Biochemist: An exposed tryptophan marks this site on the DNA polymerase III chi subunit from Sinobacterium. The target sequence is: MPKALFYLMASTDDLQRLKYACTLAEKSYRKDKSVFIHTSTEAESREIDKLLWTVRDNSFIPHQLDPATAAEANSPIIISHREIKGCNCQVLINLSTPLNSHDNIEWILEVVHQRDDIKQLSRSNWRHYQQQGIALSSKHC

The starting design, a 77-residue minibinder, is: SLKIFERKLKILEEYLEELKKMSDEEAIEYLKKAEAEEPEYEIYGFARIPETEEGIVKYIEEKMERLRELIEEEKSQ

The two are predicted to dock like this:
């Protein structure tokens, strides 16, 4: 059963929220964890992909945008707005509604800023995890 | 970002030039050695490296295509 950690940002800036998700993905990757970044839209996925190309000026961070199937998901960081059935990940970075069907999840990381729509999404997701008996925590970032 | 994308595209182009001269076994070993010795060449990370030179080349070409798209987007600003 995974644990959920909600990162509470003081900002209302969507770009800062996406950049923080990329920071979490890199940190998880550097700890040898497989990562799935679950976005709300295809456009958001493309923005995360673009941001990951620039997180480190002098190196690549291996990542893959929206593979069609789990068999094609070959990178340690996968980005998609879709559920990819059978895709394994140890860390789920969630920017959308809950994704409950991926196997082997150890951590669900939620990134929340102060705009009302994101706060409402966060409250709904928290309630969902609580009803499933998932251990919940939060921290300011 | 344009300078970062252009530099990374150049790195991938150099990889591709070398890989096209190799057998399947040579290409796999080349990437494993490069990733083990140089963090800047973490193109696959711990993901499964394709079993053939053709598969490796295709993966790198897909990454180059994405970088070319990003470069064009930056130039359109």
């Amino acid at each position: 059963m995974p644990k959920a950690l909600f990162y509470l940002m003081a900002s209302t800036d969507d770009l800062q929220r996406l950049k923080y998700a990329c920071t979490l993905a890199e940190k998880s990757y550097r700890k040898d964890k497989s990562v799935f970044i679950h976005t709300s839209t295809e456009a958001e996925s493309r923005e995360i992909d673009k941001l990951l190309w620039t997180v480190r000026d002098n190196s690549f961070i291996p990542h893959q945008l929206d593979p069609a199937t789990a068999a094609e998901a070959n990178s340690p960081i996968i980005i998609s707005h879709r559920e990819i059935k059978g895709c394994n990940c140890q860390v789920l970075i969630n920017l959308s509604t809950p994704l409950n069907s991926h196997d082997n999840i150890e951590w669900i990381l939620e990134v929340v800023h102060q705009r009302d729509d994101i706060k409402q999404l966060s409250r709904s997701n928290w309630r969902h995890y609580q009803q499933q008996g998932i251990a919940l925590s939060s921290k300011h970032c | 970002s344009l300078k970062i994308f252009e530099r990374k595209l150049k790195i991938l182009e150099e990889y591709l030039e070398e890989l096209k001269k190799m057998s399947d076994e040579e290409a796999i070993e080349y990437l494993k050695k490069a990733e083990a010795e140089e963090p800047e060449y973490e193109i696959y990370g711990f993901a499964r490296i394709p079993e053939t030179e053709e598969g490796i080349v295709k993966y790198i070409e897909e990454k180059m295509e994405r970088l070319r798209e990003l470069i064009e987007e930056e130039k359109s600003q």

How do they meet?

Structural biologist: Every structure and binding effect here is computed, with nothing measured at the bench. That tryptophan, target W53, lies against binder F5, K8, K63, L67 and L70. Target F60, in the adjoining loop, meets binder K8, I11, L12 and I43. Salt bridges line the rim.

Biochemist: Take the binder swap E42L. Does that variant lose affinity for the target?

Structural biologist: No, predicted affinity is preserved. The glutamate hydrogen-bonds to target Y29 and forms a salt bridge with target R30, whereas leucine only grazes them. Binder Y41 gains contact with target N58, which may compensate. The starting design remains the parent sequence, the best so far and the base for the next round.

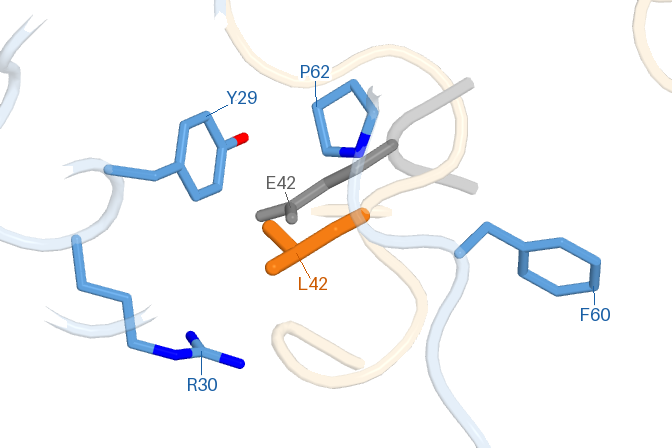
E42L near target Y29, R30, F60 and P62, with the old side chain gray, the new one orange and target residues blue. Each close-up shows one of several predicted models, with close polar atoms joined by dashes; a bond that most other predictions lack is treated as absent in the text.

Biochemist: Is the I49K variant a stronger binder?

Structural biologist: Yes, far stronger in the prediction. Neither side chain at this loop position steadily touches the target, so the effect looks indirect. Binder Y41 gains a backbone-to-backbone hydrogen bond with target F60, and binder R7 bonds to target N58, though binder E42 loses its bond to target Y29. Perhaps lysine, more comfortable in water, lets the binder settle differently. I49K joins the parent sequence.

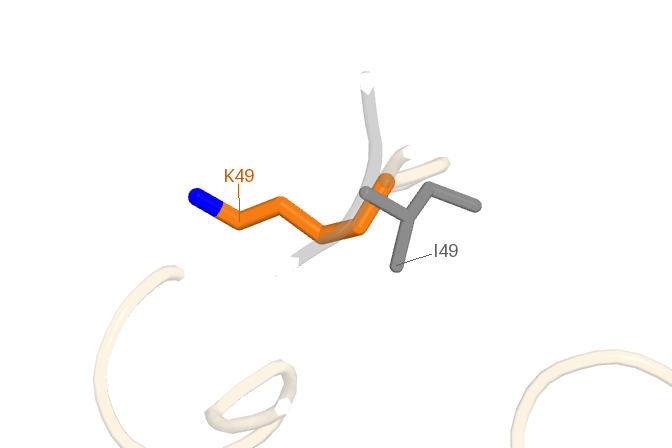
I49K, with no target residue close enough to draw.

Biochemist: Does E40D weaken the interaction between the binder and the target?

Structural biologist: Yes, it weakens the modelled interaction. This loop glutamate rests against target N58, which aspartate, a carbon shorter, hardly reaches. Binder I43 and F46 also lose their respective contacts with target F60 and P62. The parent sequence stands.

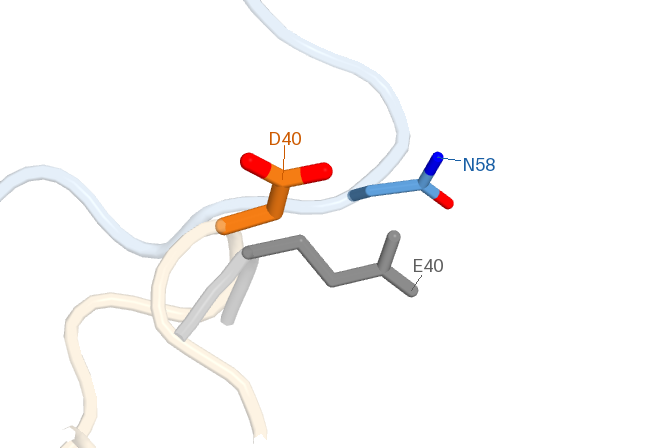
E40D beside target N58.

Biochemist: Would E42K make a stronger or a weaker candidate?

Structural biologist: Weaker, the prediction suggests. The salt bridge to target R30 and the contact with target S59 disappear, as does the backbone bond between binder Y41 and target F60. Putting a positive charge where an arginine's partner used to be is a plausible cause.

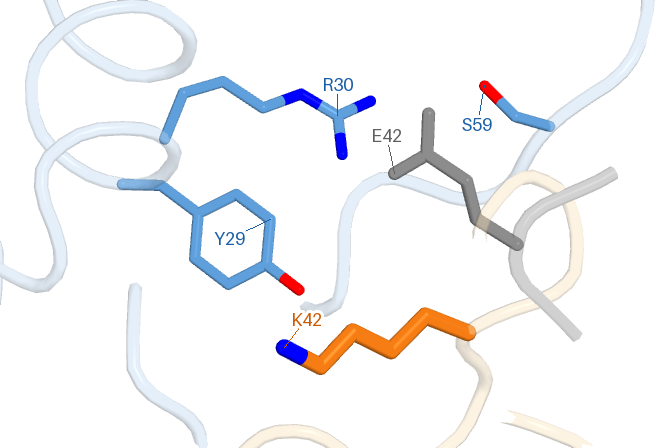
E42K with target Y29, R30 and S59.

Biochemist: Could E42Q give the binder a tighter hold?

Structural biologist: No, a looser hold is predicted. Glutamine hydrogen-bonds to target Y29 but cannot form the salt bridge with target R30, and the backbone bond to target F60 goes again. Since glutamine is about glutamate's size, the charge seems to matter here. Binder E42 stays.

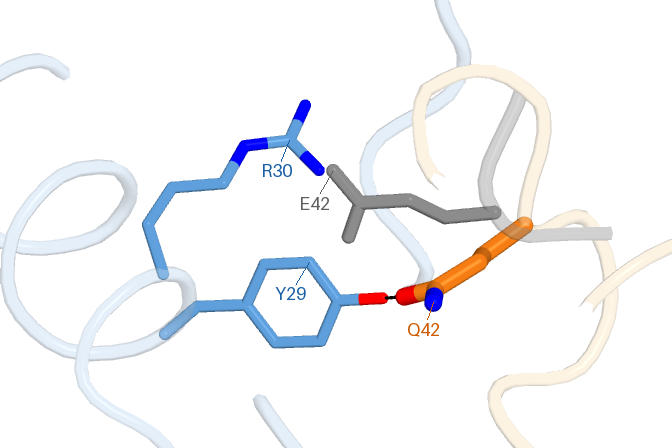
E42Q with target Y29 and R30, the old binder laid onto the new pose.

Biochemist: Will the target be bound less tightly after E40D and Y41R together?

Structural biologist: No, more tightly, as modelled. Binder D40 trades the glutamate's contact with target N58 for a backbone hydrogen bond to target S59. Binder R41 gives up tyrosine's packing against target F60 but keeps the backbone bond, and binder E42 gains hydrogen bonds to target Y29 and S59. Because E40D alone does worse, arginine appears to make the difference, at least alongside aspartate. Both swaps enter the parent sequence.

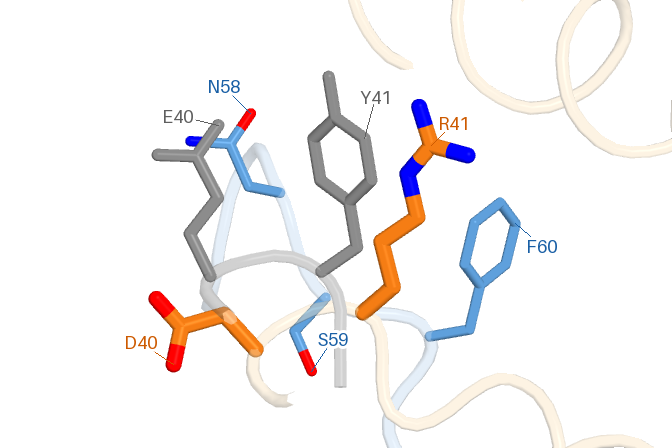
Y41R and E40D with target N58, S59 and F60.

Biochemist: On that parent sequence, does E42L lose affinity?

Structural biologist: Yes, predicted affinity is lost. Leucine lies against target Y29 and P62 but sacrifices the hydrogen bonds to target Y29 and S59 and the bridge to R30. The same swap is neutral in the starting design, so its cost probably depends on how well the surrounding loop positions the glutamate.

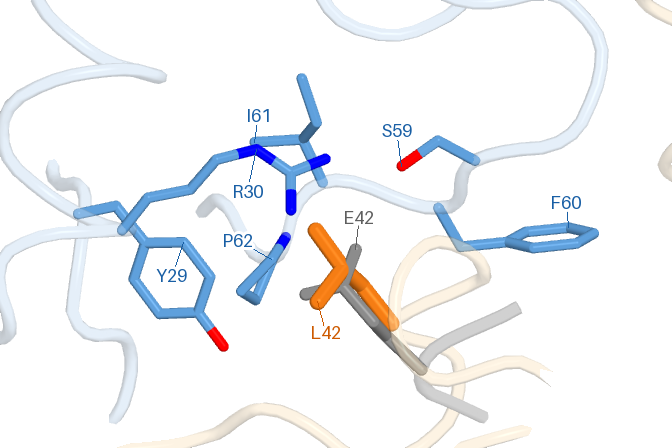
E42L among target Y29, R30, S59, F60, I61 and P62.

Biochemist: Is the variant with R41Y and P50Y a stronger binder?

Structural biologist: No, it's predicted to be far weaker. Binder Y41 touches target N58 and F60 but lacks the backbone bond to F60, and binder D40 loses its bond to target S59. In another binder loop, P50 contacts target E72 and N74, while tyrosine keeps only N74. This round cannot divide the blame between the swaps.

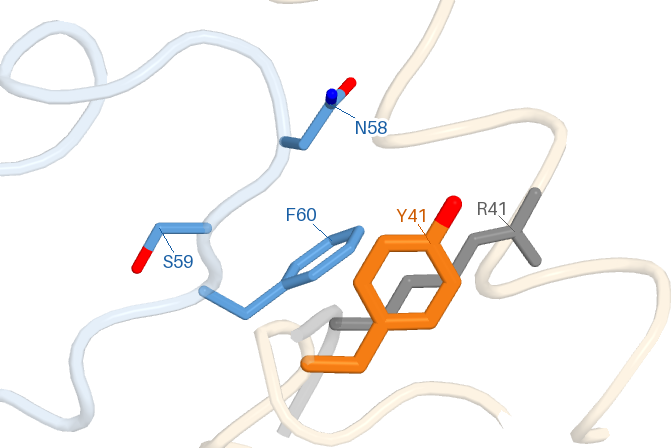
R41Y with target N58, S59 and F60.

Biochemist: Does R41W alone weaken the interaction?

Structural biologist: Yes, the computed interaction weakens greatly. Tryptophan keeps the backbone bond to target F60 and adds packing along target N58, S59 and F60, yet binder D40 and E42 both lose their hydrogen bonds to target S59. The bulky ring may gain its contacts at its neighbors' expense.

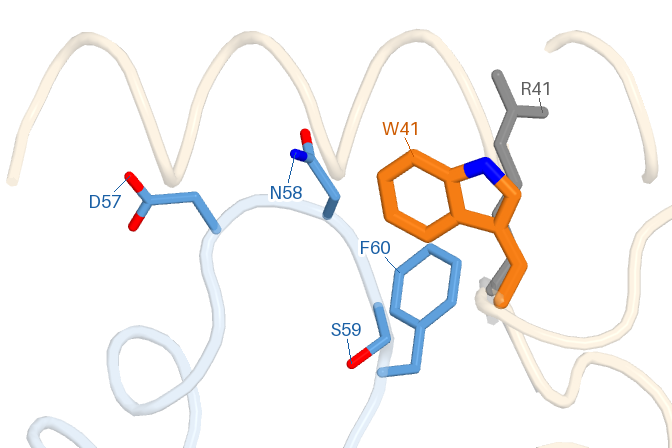
R41W with target D57, N58, S59 and F60.

Biochemist: Would I4N be a stronger or a weaker candidate?

Structural biologist: Weaker, it seems from the prediction. In the binder's first helix, isoleucine leans on target T54 and D57. Asparagine still touches T54 and now hydrogen-bonds to D57. That bond competes with water, so it may not repay the lost hydrophobic packing.

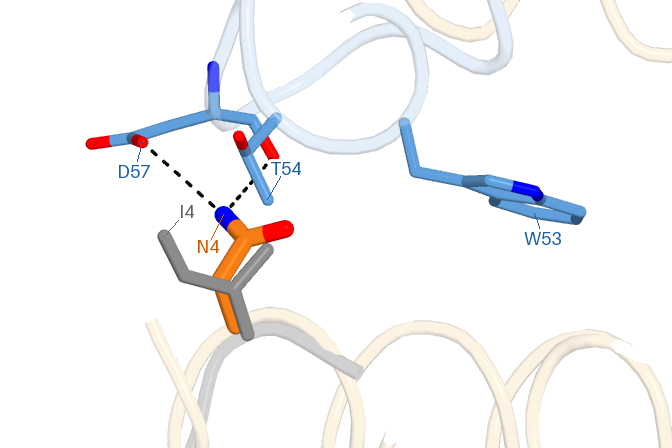
I4N beside target W53, T54 and D57.

Biochemist: Could E62R tighten the binder's hold?

Structural biologist: Yes, a tighter hold is expected. Neither residue at this position in the fourth helix makes a lasting target contact. Elsewhere, binder I43 regains target F60 and binder F46 picks up target I61 and P62, while binder E42 loses its hydrogen bonds to target Y29 and S59. Better hydrophobic seating may account for the gain, though the contacts don't show how arginine brings it about. E62R joins the parent sequence.

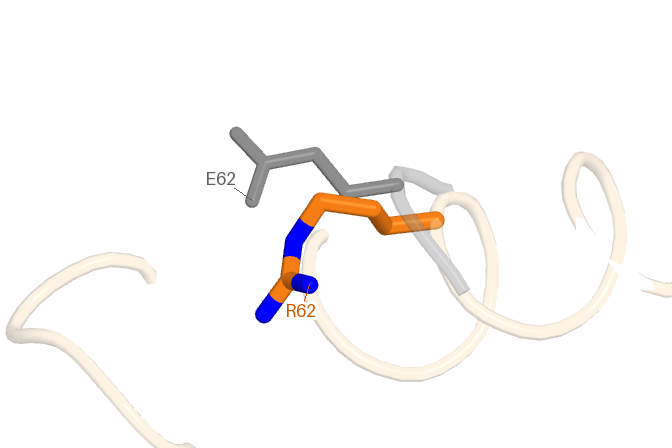
E62R, with no target residue near enough to show.

Biochemist: Will the target be bound less tightly after K8A with E42P?

Structural biologist: Yes, far less tightly by prediction. No reliable bound arrangement emerges, so I can't describe new contacts. In the parent sequence, binder K8 reaches from the first helix to hydrogen-bond with the backbone of target W53, R56 and S59, and binder E42 pairs with target R30. Alanine and proline side chains can do neither job, and proline also constrains the loop. Either swap, or both, could be responsible.

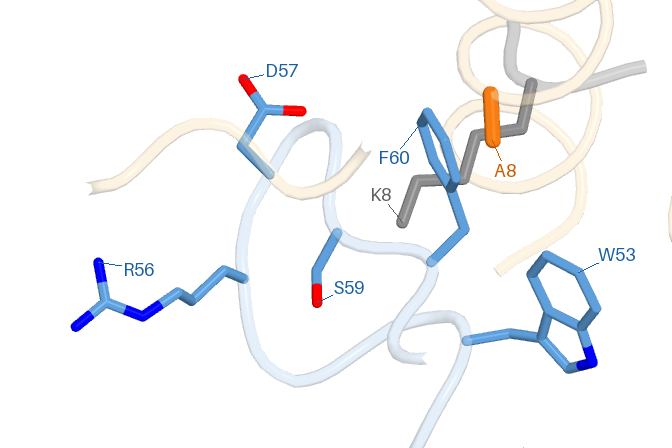
K8A with target W53, R56, D57, S59 and F60.

Biochemist: Does the R41T variant lose affinity?

Structural biologist: Yes, a great deal of predicted affinity. Threonine preserves the backbone bond to target F60, but binder F46 comes away from target I61 and P62, and binder K63 from target W53. That bond alone is evidently not enough. Threonine branches close to the backbone and may favor a different loop shape from arginine.

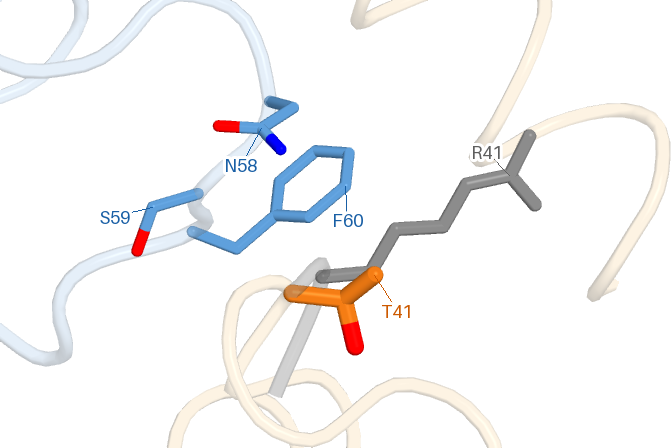
R41T with target N58, S59 and F60.

Biochemist: Is the F46I variant a stronger binder?

Structural biologist: No, it's modelled as far weaker. From the binder's third helix, phenylalanine spans target W53, F60, I61 and P62. Isoleucine reaches only F60, and binder D40 loses its bond to target S59. This patch seems to need the breadth of a ring as well as hydrophobicity.

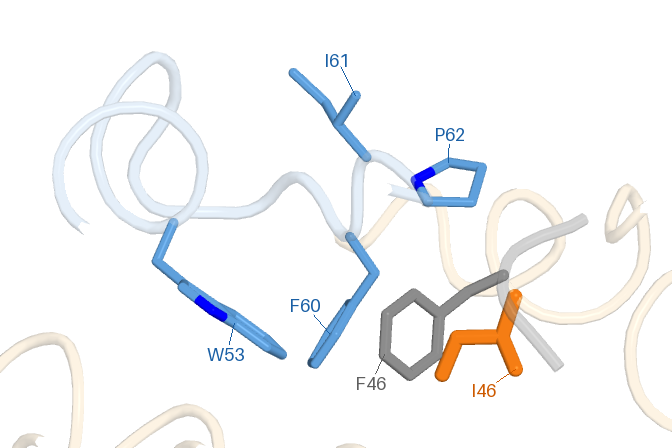
F46I with target W53, F60, I61 and P62.

Biochemist: Does S1L weaken the interaction?

Structural biologist: Yes, the predicted interaction is weaker. Serine at the binder's amino terminus just brushes target T54, while leucine settles against target K50 and T54. Nothing is lost elsewhere, so the contacts don't explain this result.

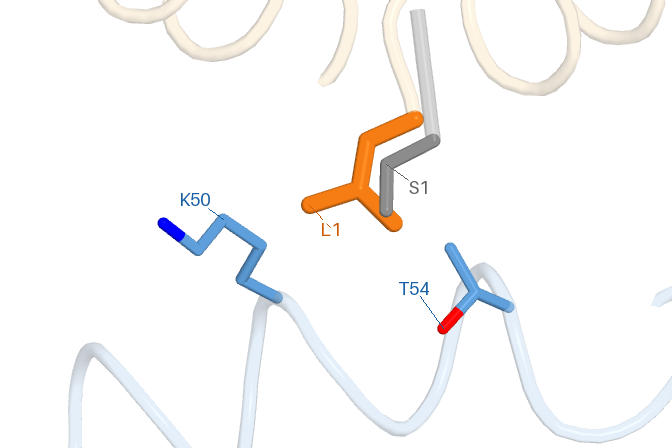
S1L beside target K50 and T54.

Biochemist: Would E73A make a stronger or a weaker candidate?

Structural biologist: Weaker, going by the prediction. Neither residue at this fourth-helix position holds a steady target contact, so there is no direct explanation. Longer-range attraction between the glutamate and target R46 is one possibility.

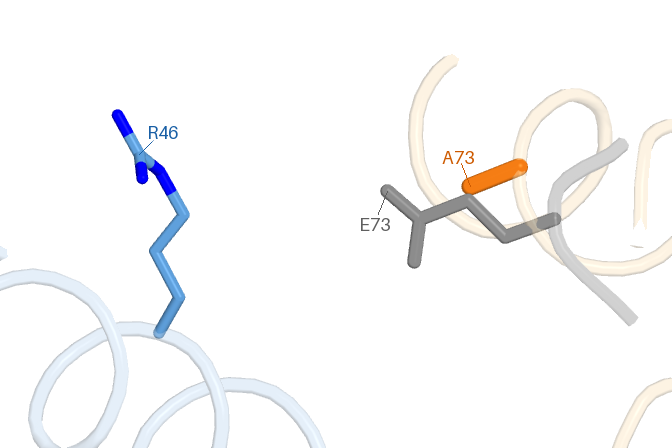
E73A with target R46.

Biochemist: Could K8H give a tighter hold?

Structural biologist: No, the computed hold is much looser. Histidine sits against target W53, S59 and F60 and still bonds to the backbone of W53, but lysine's bonds to target R56 and S59 are gone. Binder F46 also loses target W53 and I61. A short, rigid ring probably cannot place hydrogen-bond donors as lysine's flexible, charged tip does.

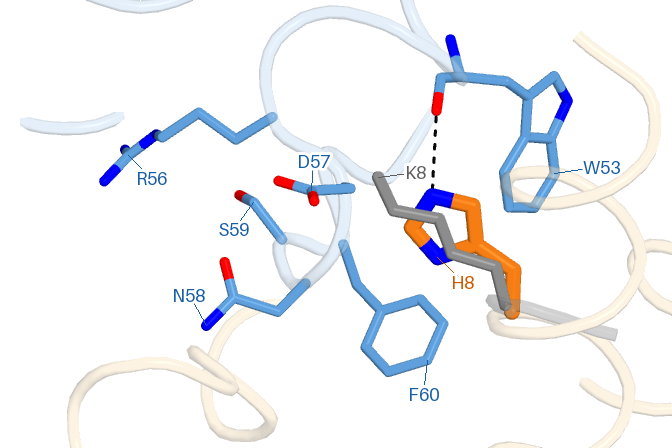
K8H among target W53, R56, D57, N58, S59 and F60.

Biochemist: Will the target be bound less tightly after F46W?

Structural biologist: Yes, less tightly in the model, though the drop is smaller than with isoleucine. Tryptophan touches the same target residues as phenylalanine, W53, F60, I61 and P62, so contacts alone don't explain it. The larger ring may fit less comfortably.

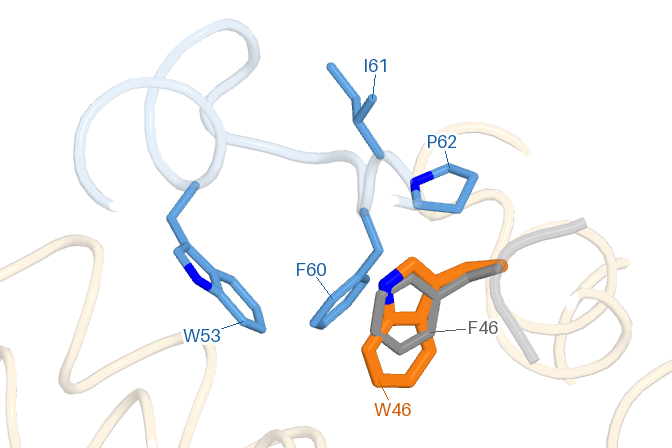
F46W with target W53, F60, I61 and P62.

Biochemist: Does the variant with K8Y and E51Y lose affinity?

Structural biologist: Yes, the predicted loss is large. Binder Y8 hydrogen-bonds to the backbone of target W53, R56, N58 and S59, but lacks lysine's charge. The binder's loop residue E51 touches target Q64 and makes a backbone hydrogen bond to target N74, and tyrosine there keeps neither. Binder D40 loses its bond to target S59, and binder F46 its contact with target W53. The effects of the two swaps can't be separated.

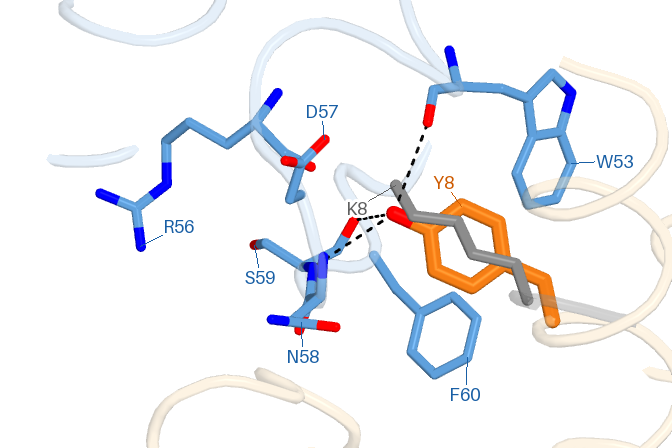
K8Y among target W53, R56, D57, N58, S59 and F60.

Biochemist: Which design comes out best overall?

Structural biologist: The one carrying E40D, Y41R, I49K and E62R. It is predicted to bind far better than the start, with a confidently modelled interface. Its sequence is: SLKIFERKLKILEEYLEELKKMSDEEAIEYLKKAEAEEPDREIYGFARKPETEEGIVKYIERKMERLRELIEEEKSQ

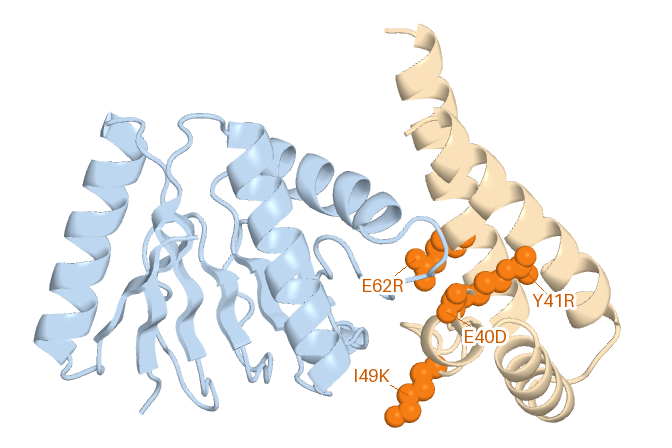
The whole final complex, with the target pale blue, the binder pale orange and side chains that differ from the start as orange spheres.

Biochemist: So what does this target want from a binder?

Structural biologist: The predictions favor hydrophobic cover over target W53 and F60, with phenylalanine at binder position 46 spanning both and preferred to isoleucine or tryptophan. Binder F5, I11, L12, I43, L67 and L70 add to that cover, although no round tests them. Nearby, binder position 4 does better with isoleucine than asparagine.

They also favor polar partners for the target's loop: lysine at binder position 8 to engage its backbone, and binder D40 together with R41, bonding to target S59 and F60. Once that part of the binder is seated, glutamate is preferred at position 42, facing target R30. Away from direct contact, they favor binder K49, R62 and E73, for less certain reasons.

They argue against rings at binder position 8, aromatics or threonine at 41, and removing the negative charge at 42. They also caution against adding contact for its own sake, since R41W and S1L both touch more of the target yet are predicted to bind less well.